Mutations in a nanobody modelled against an HPr domain-containing protein from Fictibacillus

Target sequence: MKNISSRSYSANGKITAAKAMSILKTAHKYKNKVFISREGMTLPAQQLASLVSFFLTLKEGESFLVIAEGRDADAFLDHLHHQFQ

Starting nanobody sequence: QVQLVESGGGLVQAGGSLRLSCAVSGRTLSTLIVGWFRQAPGKEREFVAGIVSLVDRSYVADSAKGRFTISRDNAKNSVYLQMDSLKPEDTALYYCAATVLGEEGNVRREEDYRYWGQGTQVTVSS

Predicted starting complex, target first:
């Protein structure tokens, strides 16, 4: 059953290019369509360069939204929770 | 605080159509997951359709697939449920519901919806 779920995360620490790659690989592994969003900017999480640019412009402690569409959307978002702790 | 006001319910013959409206205030649609649920007498409330306006994705329950369409109008901050080919089994009290994106929300899960309208009655006669 296809679902869509969302969760907010905080940039409490540097989000490196390696972490951005891990997020992208995890989204592909779960076969989820993923969007990332913050004030004034929403983009699909499909390409590493875009994801890195998104995170490089985040301020310390700034919240961002992840929206996952797919069968395992909740599991994907739970996995991400551990990566941003 | 999010407030939801449903309208457009009524009596219609089988095979007919109705359009339900949900006027949303307190937050813009782009910050919300909005869903339609229905409850027939003696039955549990069930998911009908939902929309995530920010990414323009919508979902319709299997029982309504091909007959119902959910849409939105950002300028009016409103969500619509177009119901076609209505059957007597569609008779129910229809609720608009919403929750804030980012608050661990799944579009189909009734328990994730924090804000609810009072409902609008749809009655489909034979």
């Amino acid at each position: 059953m296809k679902n869509i779920s969302s969760r907010s995360y905080s940039a409490n620490g540097k989000i490196t290019a390696a972490k951005a790659m891990s997020i992208l690989k995890t989204a592909h592994k779960y076969k989820n369509k993923v969007f990332i969003s913050r004030e004034g900017m929403t983009l699909p999480a499909q390409q590493l360069a875009s994801l890195v640019s998104f995170f490089l412009t985040l301020k310390e402690g700034e919240s961002f939204l992840v929206i996952a569409e797919g069968r395992d959307a909740d599991a994907f978002l739970d996995h991400l929770h551990h990566q941003f702790q | 605080q999010v407030q939801l006001v449903e309208s457009g319910g009524g009596l219609v013959q089988a095979g007919g159509s109705l359009r339900l409206s949900c006027a949303v205030s307190g937050r813009t649609l782009s910050t919300l997951i909005v869903g339609w649920f229905r409850q027939a007498p003696g039955k549990e409330r069930e998911f009908v359709a939902g929309i995530v306006s920010l990414v323009d994705r919508s979902y319709v329950a299997d029982s309504a697939k091909g007959r119902f369409t959910i849409s939105r109008d950002n300028a009016k901050n409103s969500v619509y449920l177009q119901m076609d080919s209505l059957k007597p089994e569609d008779t129910a009290l229809y609720y608009c519901a919403a929750t804030v994106l980012g608050e661990e929300g799944n579009v189909r899960r009734e328990e994730d919806y924090r804000y609810w309208g009072q409902g609008t009655q749809v009655t489909v006669s034979s």

The site is the target's N-terminal strand, its neighbouring strands and a helix bearing Asp74. The nanobody's CDR3 pairs with the N-terminal strand through backbone hydrogen bonds, while CDR2 covers target Ile4, Phe35, Ile67 and Glu69. Numbering is sequential along each chain, not by an antibody scheme. However plausible, the structures and binding effects described here are computed, not measured. Every candidate mutates the working design, the best nanobody so far.

For the p.Arg57Leu + p.Gly102Asp variant, predicted affinity declines sharply. CDR2 Arg57 forms a salt bridge with target Glu69, which leucine cannot, and CDR3 Gly102 bonds through its backbone to target Ser6 and Ser8. The candidate has no reliable pose, and neither mutation can be singled out.

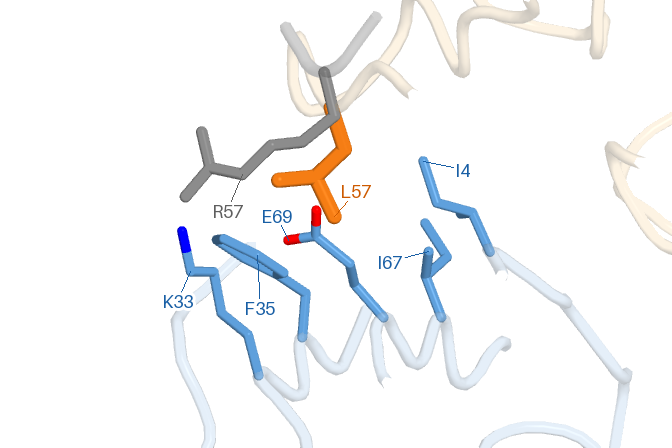
The p.Arg57Leu site near target Ile4, Lys33 and Glu69, with the old side chain gray, the new one orange and target residues blue. Dashes in these pictures mark polar contacts in a single prediction; the description keeps to bonds found in a majority of the models.

In the calculations, p.Gly102Gln appears neutral, and the working design stands. Glutamine gives up glycine's backbone bonds and only grazes target Ser8 and Leu65. Binder Leu101 gains a backbone bond to target Ser6, which may compensate.

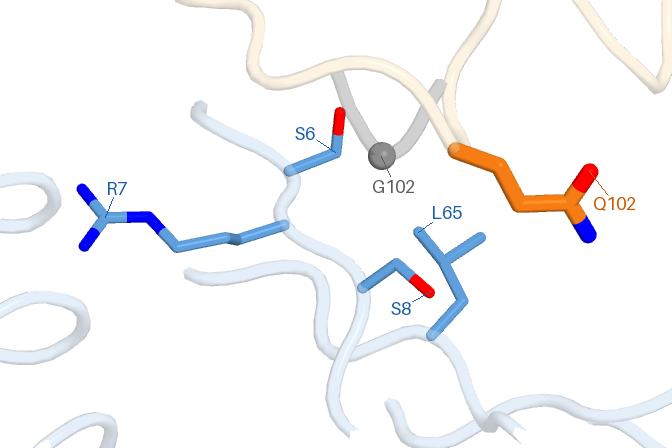
The p.Gly102Gln site near target Ser6, Ser8 and Leu65.

Under p.Leu54Asn + p.Arg57Tyr + p.Asn106Gln, modelled affinity moves far downward. The mutations make a peripheral CDR2 leucine polar, remove the charge facing target Glu69 and lengthen the CDR3 amide that bonds to target Ser5 and Asp74. Without a dependable pose, the cause is unresolved.

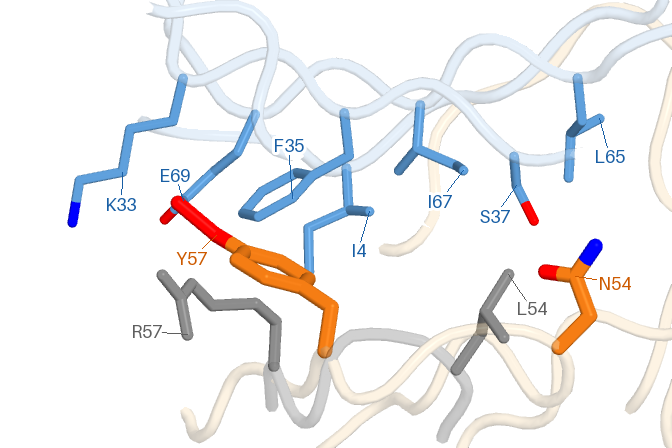
The p.Arg57Tyr and p.Leu54Asn sites near target Ile4, Leu65, Ile67 and Glu69.

After p.Val52Pro + p.Arg57Asn + p.Val107Ser, the binder shows a large predicted loss in affinity. All three original side chains rest against target Ile4, so stripping its hydrophobic cover is a plausible cause, although no trustworthy complex emerges to confirm it.

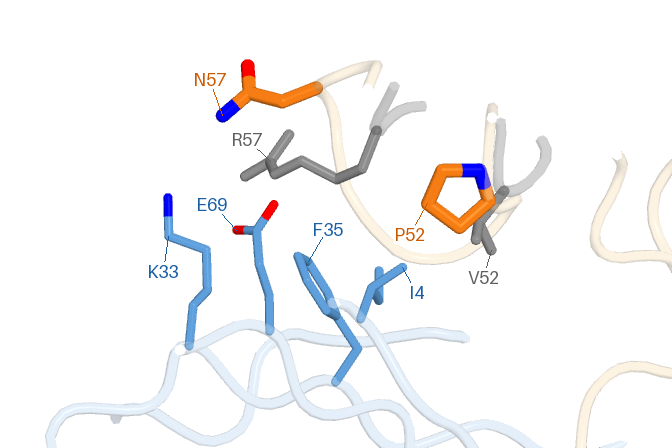
The p.Arg57Asn and p.Val52Pro sites, laid onto the earlier design's pose, near target Ile4, Phe35 and Glu69.

For the p.Arg57Leu + p.Glu104Thr + p.Arg109Asn variant, predicted affinity holds steady, and nothing is kept. Salt bridges to target Glu69 and Asp74 disappear, and Thr104 only brushes the strand that Glu104 bonded to. Leu57 lies against target Ile4 and Phe35, perhaps replacing charge pairing with hydrophobic contact. Its tolerance here casts suspicion on Asp102 in the first candidate.

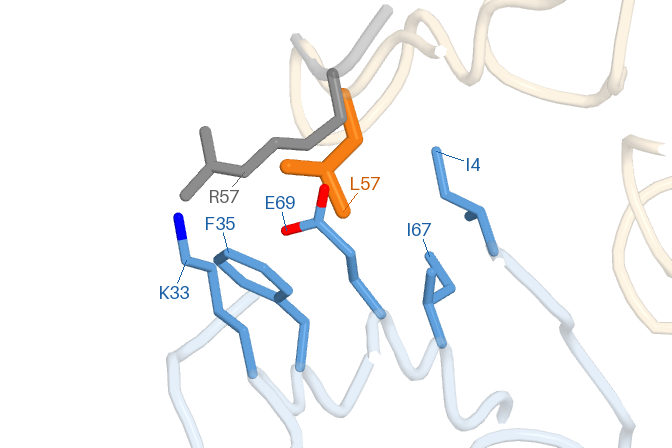
The p.Arg57Leu site near target Ile4, Phe35 and Glu69.

In the model, p.Tyr59Phe + p.Gly102Ser + p.Val107Phe appears to compromise binding. Without its hydroxyl, CDR2 residue 59 loses the hydrogen bond to target Glu69, and Ser102 bonds to target Ser8 but no longer Ser6. Phe107 spreads across target Ile4, Ser5 and Ser6, but the broader contact does not rescue the combination.

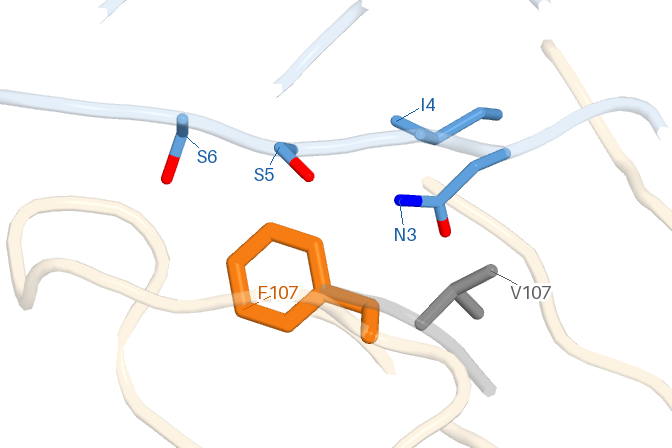
The p.Val107Phe site near target Ile4, Ser5 and Ser6.

Under p.Arg57Leu + p.Gly102Asp + p.Val107Leu, computed affinity drops steeply. A larger aliphatic residue facing target Ile4 does not rescue the first candidate's pair, and the pose is again uncertain. Aspartate may be unsuitable at the strand-pairing position 102, though it is never tested alone.

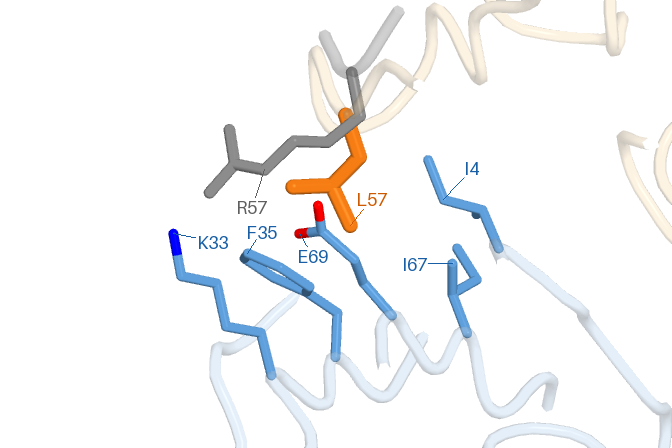
The p.Arg57Leu site near target Lys33, Phe35 and Glu69.

After p.Val55Leu + p.Gly105Gln + p.Arg108Ser, the binder is expected to lose affinity. CDR2 Leu55 still meets target Phe35 and Ile67, and Gln105 retains the backbone bond to target Ser6. The short Ser108 bonds to target Asn3 but abandons Met1 and Lys2, while binder Arg57 loses packing against target Ile4 and Glu69. Either loss could contribute.

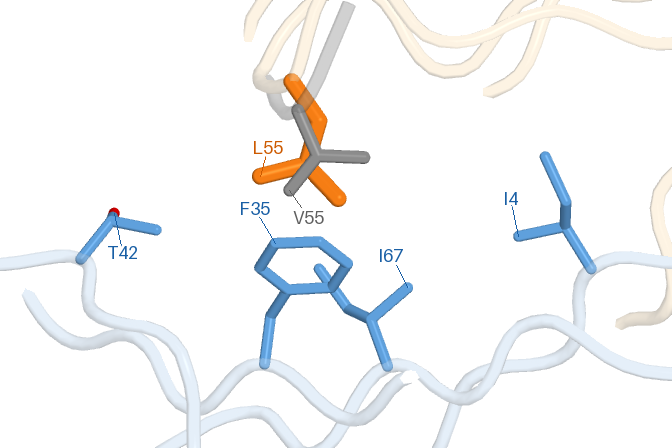
The p.Val55Leu site near target Phe35 and Ile67.

For the p.Arg57Trp + p.Leu101Phe + p.Arg108Val variant, predicted affinity declines severely. Bulky rings replace the partners of target Glu69 and Leu65, and valine cannot reproduce arginine's side-chain bonding at the target's N-terminus. Crowding is conceivable, but there is no credible pose to inspect.

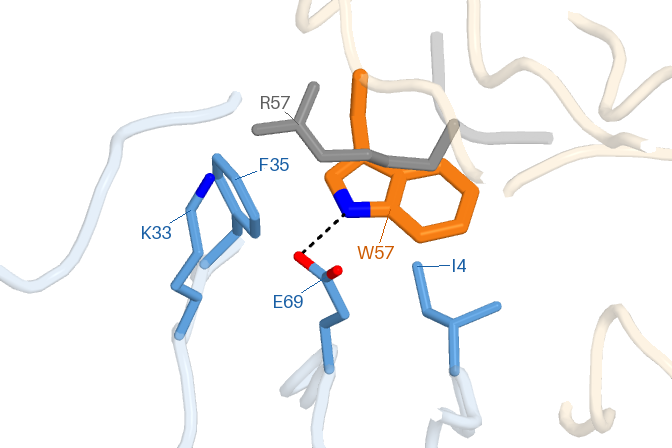
The p.Arg57Trp site near target Ile4, Phe35 and Glu69.

In the calculations, p.Leu101Ile appears to weaken binding. Leucine contacts target Leu65, and isoleucine adds Ser6 and Ile67, while target Asn3 trades a hydrogen bond from binder Arg108 for one from Asn106. These contacts do not explain the decline; branching near the backbone may suit the loop poorly.

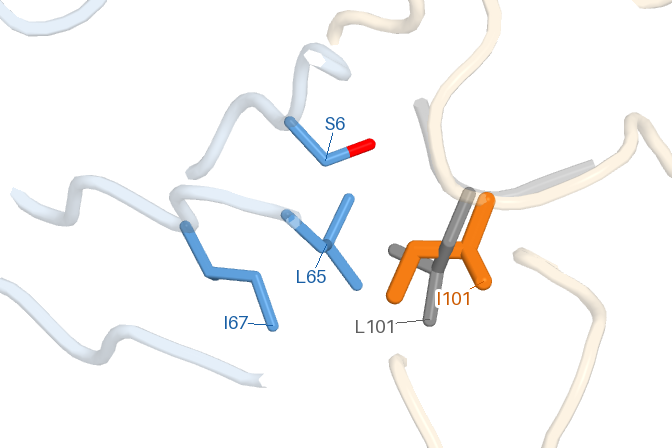
The p.Leu101Ile site near target Ser6, Leu65 and Ile67.

Under p.Ile33Met + p.Glu104Arg + p.Val107Leu, modelled affinity moves upward, and this candidate becomes the working design. Arg104 loses glutamate's backbone bond to target Ser6 but forms a salt bridge with target Asp78, despite lying beside the positive Arg7. CDR1 Met33 only skims the strand, and Leu107 preserves valine's contacts with target Ile4. The bridge is a plausible contributor, but no mutation is isolated.

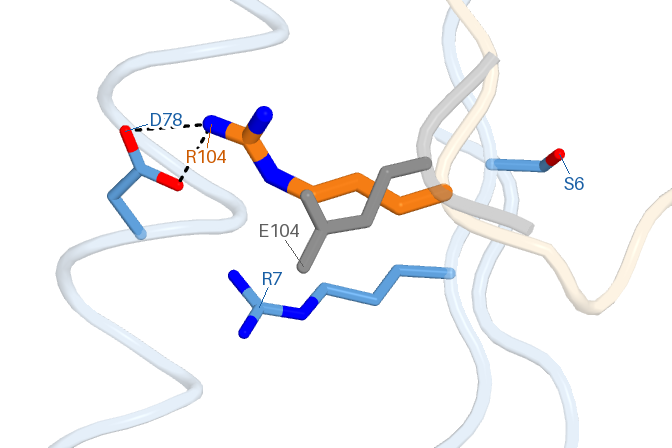
The p.Glu104Arg site near target Ser6, Arg7 and Asp78.

After p.Leu107Met, the binder shows predicted parity with the working design, which retains leucine. Methionine keeps both the backbone bond and the packing with target Ile4, suggesting that either flexible hydrophobic side chain serves.

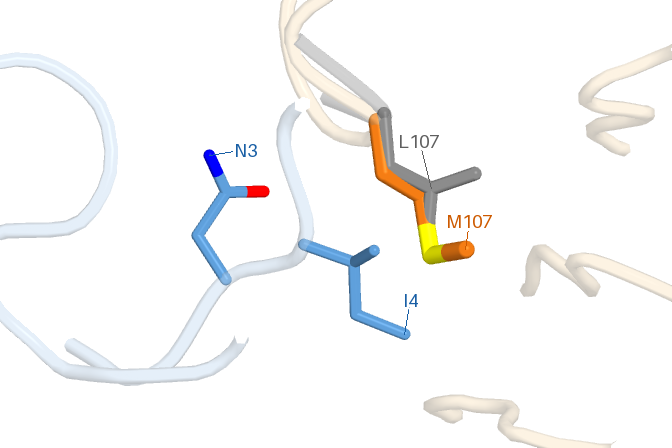
The p.Leu107Met site near target Asn3 and Ile4.

For the p.Gly102Arg variant, predicted affinity improves, and the mutation is carried forward. Glycine makes only glancing contact in the working design, whereas arginine lies against target Ser8, bonds to it through the backbone and hydrogen-bonds to target Ser63. Its reach probably matters, since the shorter glutamine made no such bond.

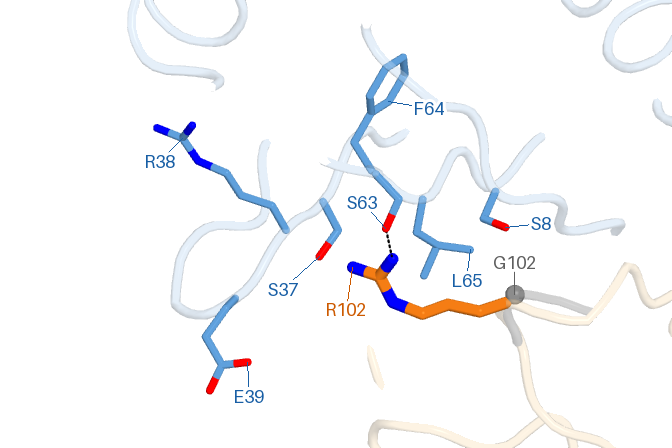
The p.Gly102Arg site near target Ser8, Ser63 and Leu65.

In the model, p.Leu54Phe + p.Ser58Asn + p.Leu101Ser appears to compromise binding severely. Phe54 gains contact with target Ser6, Leu65 and Ile67, while CDR2 Asn58 stays clear of the target. Ser101 surrenders leucine's packing against target Ser6 and Leu65 and its backbone bond to Ser6, a loss that phenylalanine apparently cannot offset.

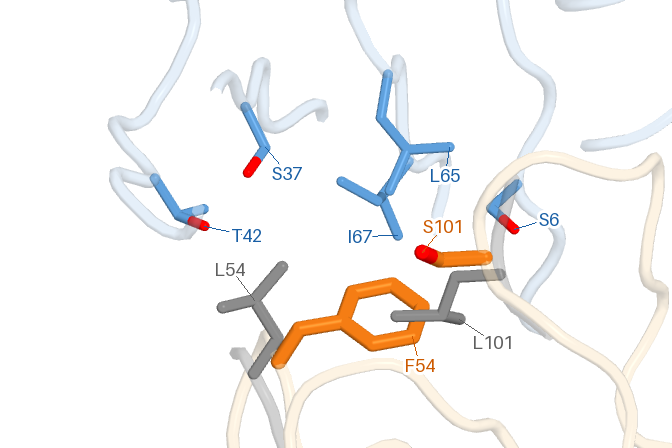
The p.Leu54Phe and p.Leu101Ser sites near target Ser6, Leu65 and Ile67.

Under p.Tyr59Trp + p.Asn106Pro, computed affinity falls a long way. Tryptophan touches only target Lys2, forfeiting tyrosine's bond to Glu69. Proline cannot make asparagine's bonds to target Asn3 and Asp74, and neighbouring Gly105 loses its pairing with target Ser6. Both loops thus appear loosened.

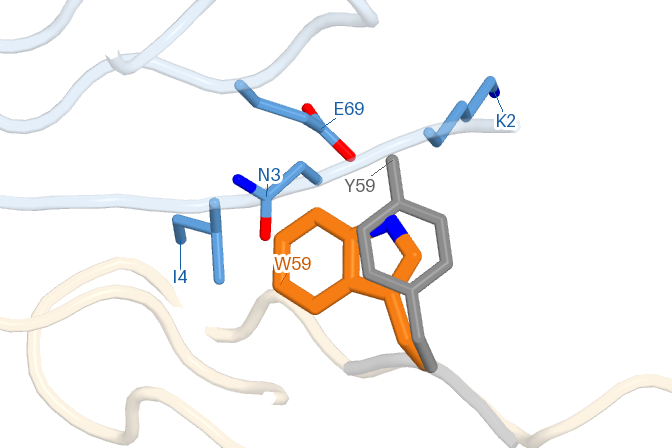
The p.Tyr59Trp site near target Lys2, Ile4 and Glu69.

After p.Leu107Pro, the binder shows a large predicted loss in affinity. Proline still touches target Ile4 but lacks an amide hydrogen, and the backbone bond to that residue disappears. Binder Leu101 also releases target Ser6, suggesting that the disruption spreads along the paired strand.

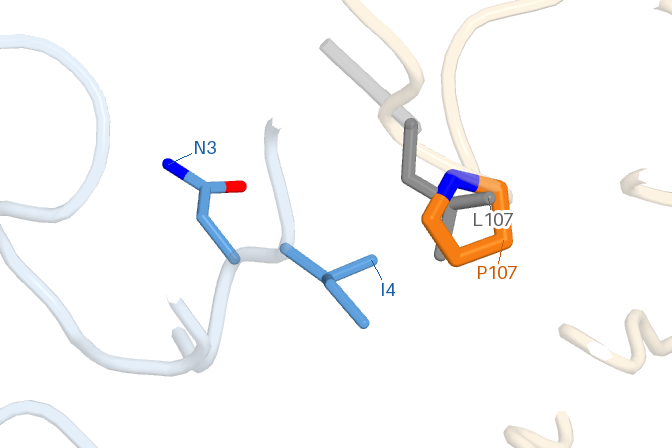
The p.Leu107Pro site near target Asn3 and Ile4.

For the p.Ser58Gly + p.Thr99Arg variant, predicted affinity improves, and both mutations are kept. CDR3 Thr99 has no stable target contact, but the longer arginine hydrogen-bonds to target Ser6, and binder Met33 settles against target Ile4 and Ser5. Gly58, like serine, is marginal to the interface, though an indirect contribution remains possible.

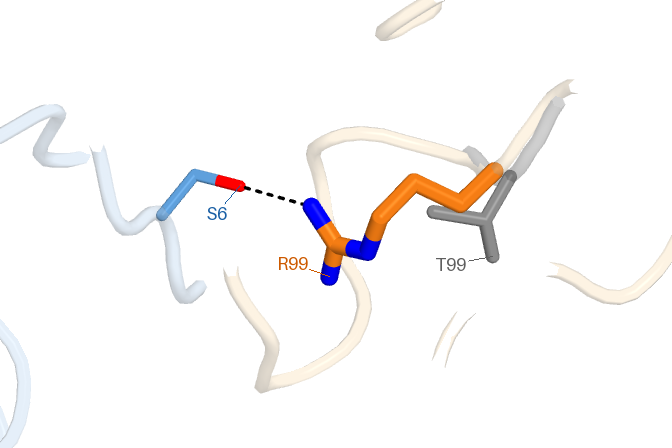
The p.Thr99Arg site near target Ser6.

In the calculations, p.Asn106Gln appears to reduce binding and is not kept. Glutamine retains asparagine's bonds to target Asn3 and Asp74, but binder Leu107 and Arg108 lose their backbone bonds to Asn3. The extra methylene may nudge the adjoining loop out of position.

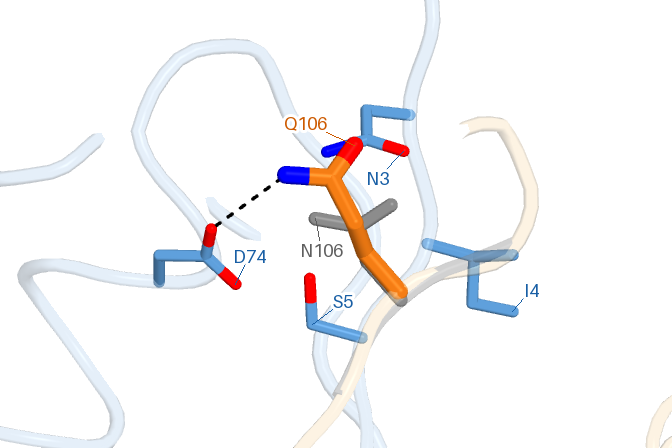
The p.Asn106Gln site near target Asn3, Ser5 and Asp74.

The best design overall carries p.Ile33Met + p.Ser58Gly + p.Thr99Arg + p.Gly102Arg + p.Glu104Arg + p.Val107Leu. It has a confidently modelled interface and is predicted to bind far better than the starting nanobody.

Final nanobody sequence: QVQLVESGGGLVQAGGSLRLSCAVSGRTLSTLMVGWFRQAPGKEREFVAGIVSLVDRGYVADSAKGRFTISRDNAKNSVYLQMDSLKPEDTALYYCAARVLRERGNLRREEDYRYWGQGTQVTVSS

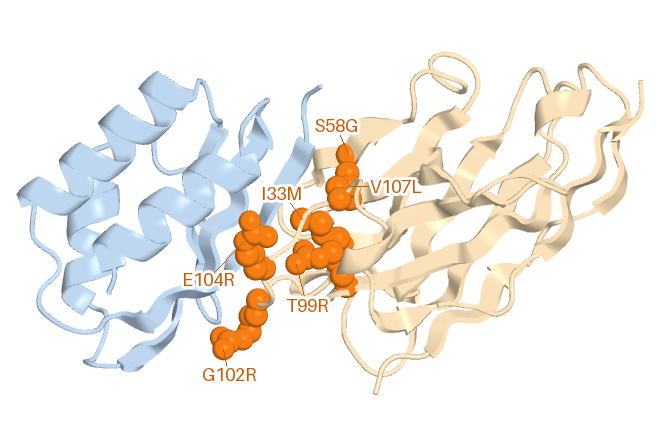
The final complex, with the target pale blue, the binder pale orange and side chains that differ from the start as orange spheres.

The predictions favor a CDR3 that pairs its backbone with the target's N-terminal strand, notably through binder positions 102, 105 and 107. They favor leucine or methionine at 107 against target Ile4, leucine at 101 against Leu65, and asparagine at 106 between Asn3 and Asp74. Arginine suits 102, where it reaches target Ser63, and, on evidence from combined mutations, 99 and 104, facing Ser6 and Asp78. In CDR2, the favored design keeps Val55 over target Phe35 and Ile67, with Tyr59 and Arg57 engaging Glu69, although leucine at 57 is tolerated in one combination.

The predictions disfavor proline at 107, isoleucine at 101 and glutamine at 106. Aspartate at 102, serine at 101, proline at 106, and replacements for Tyr59 or Arg108 are also suspect, though seen only alongside other mutations.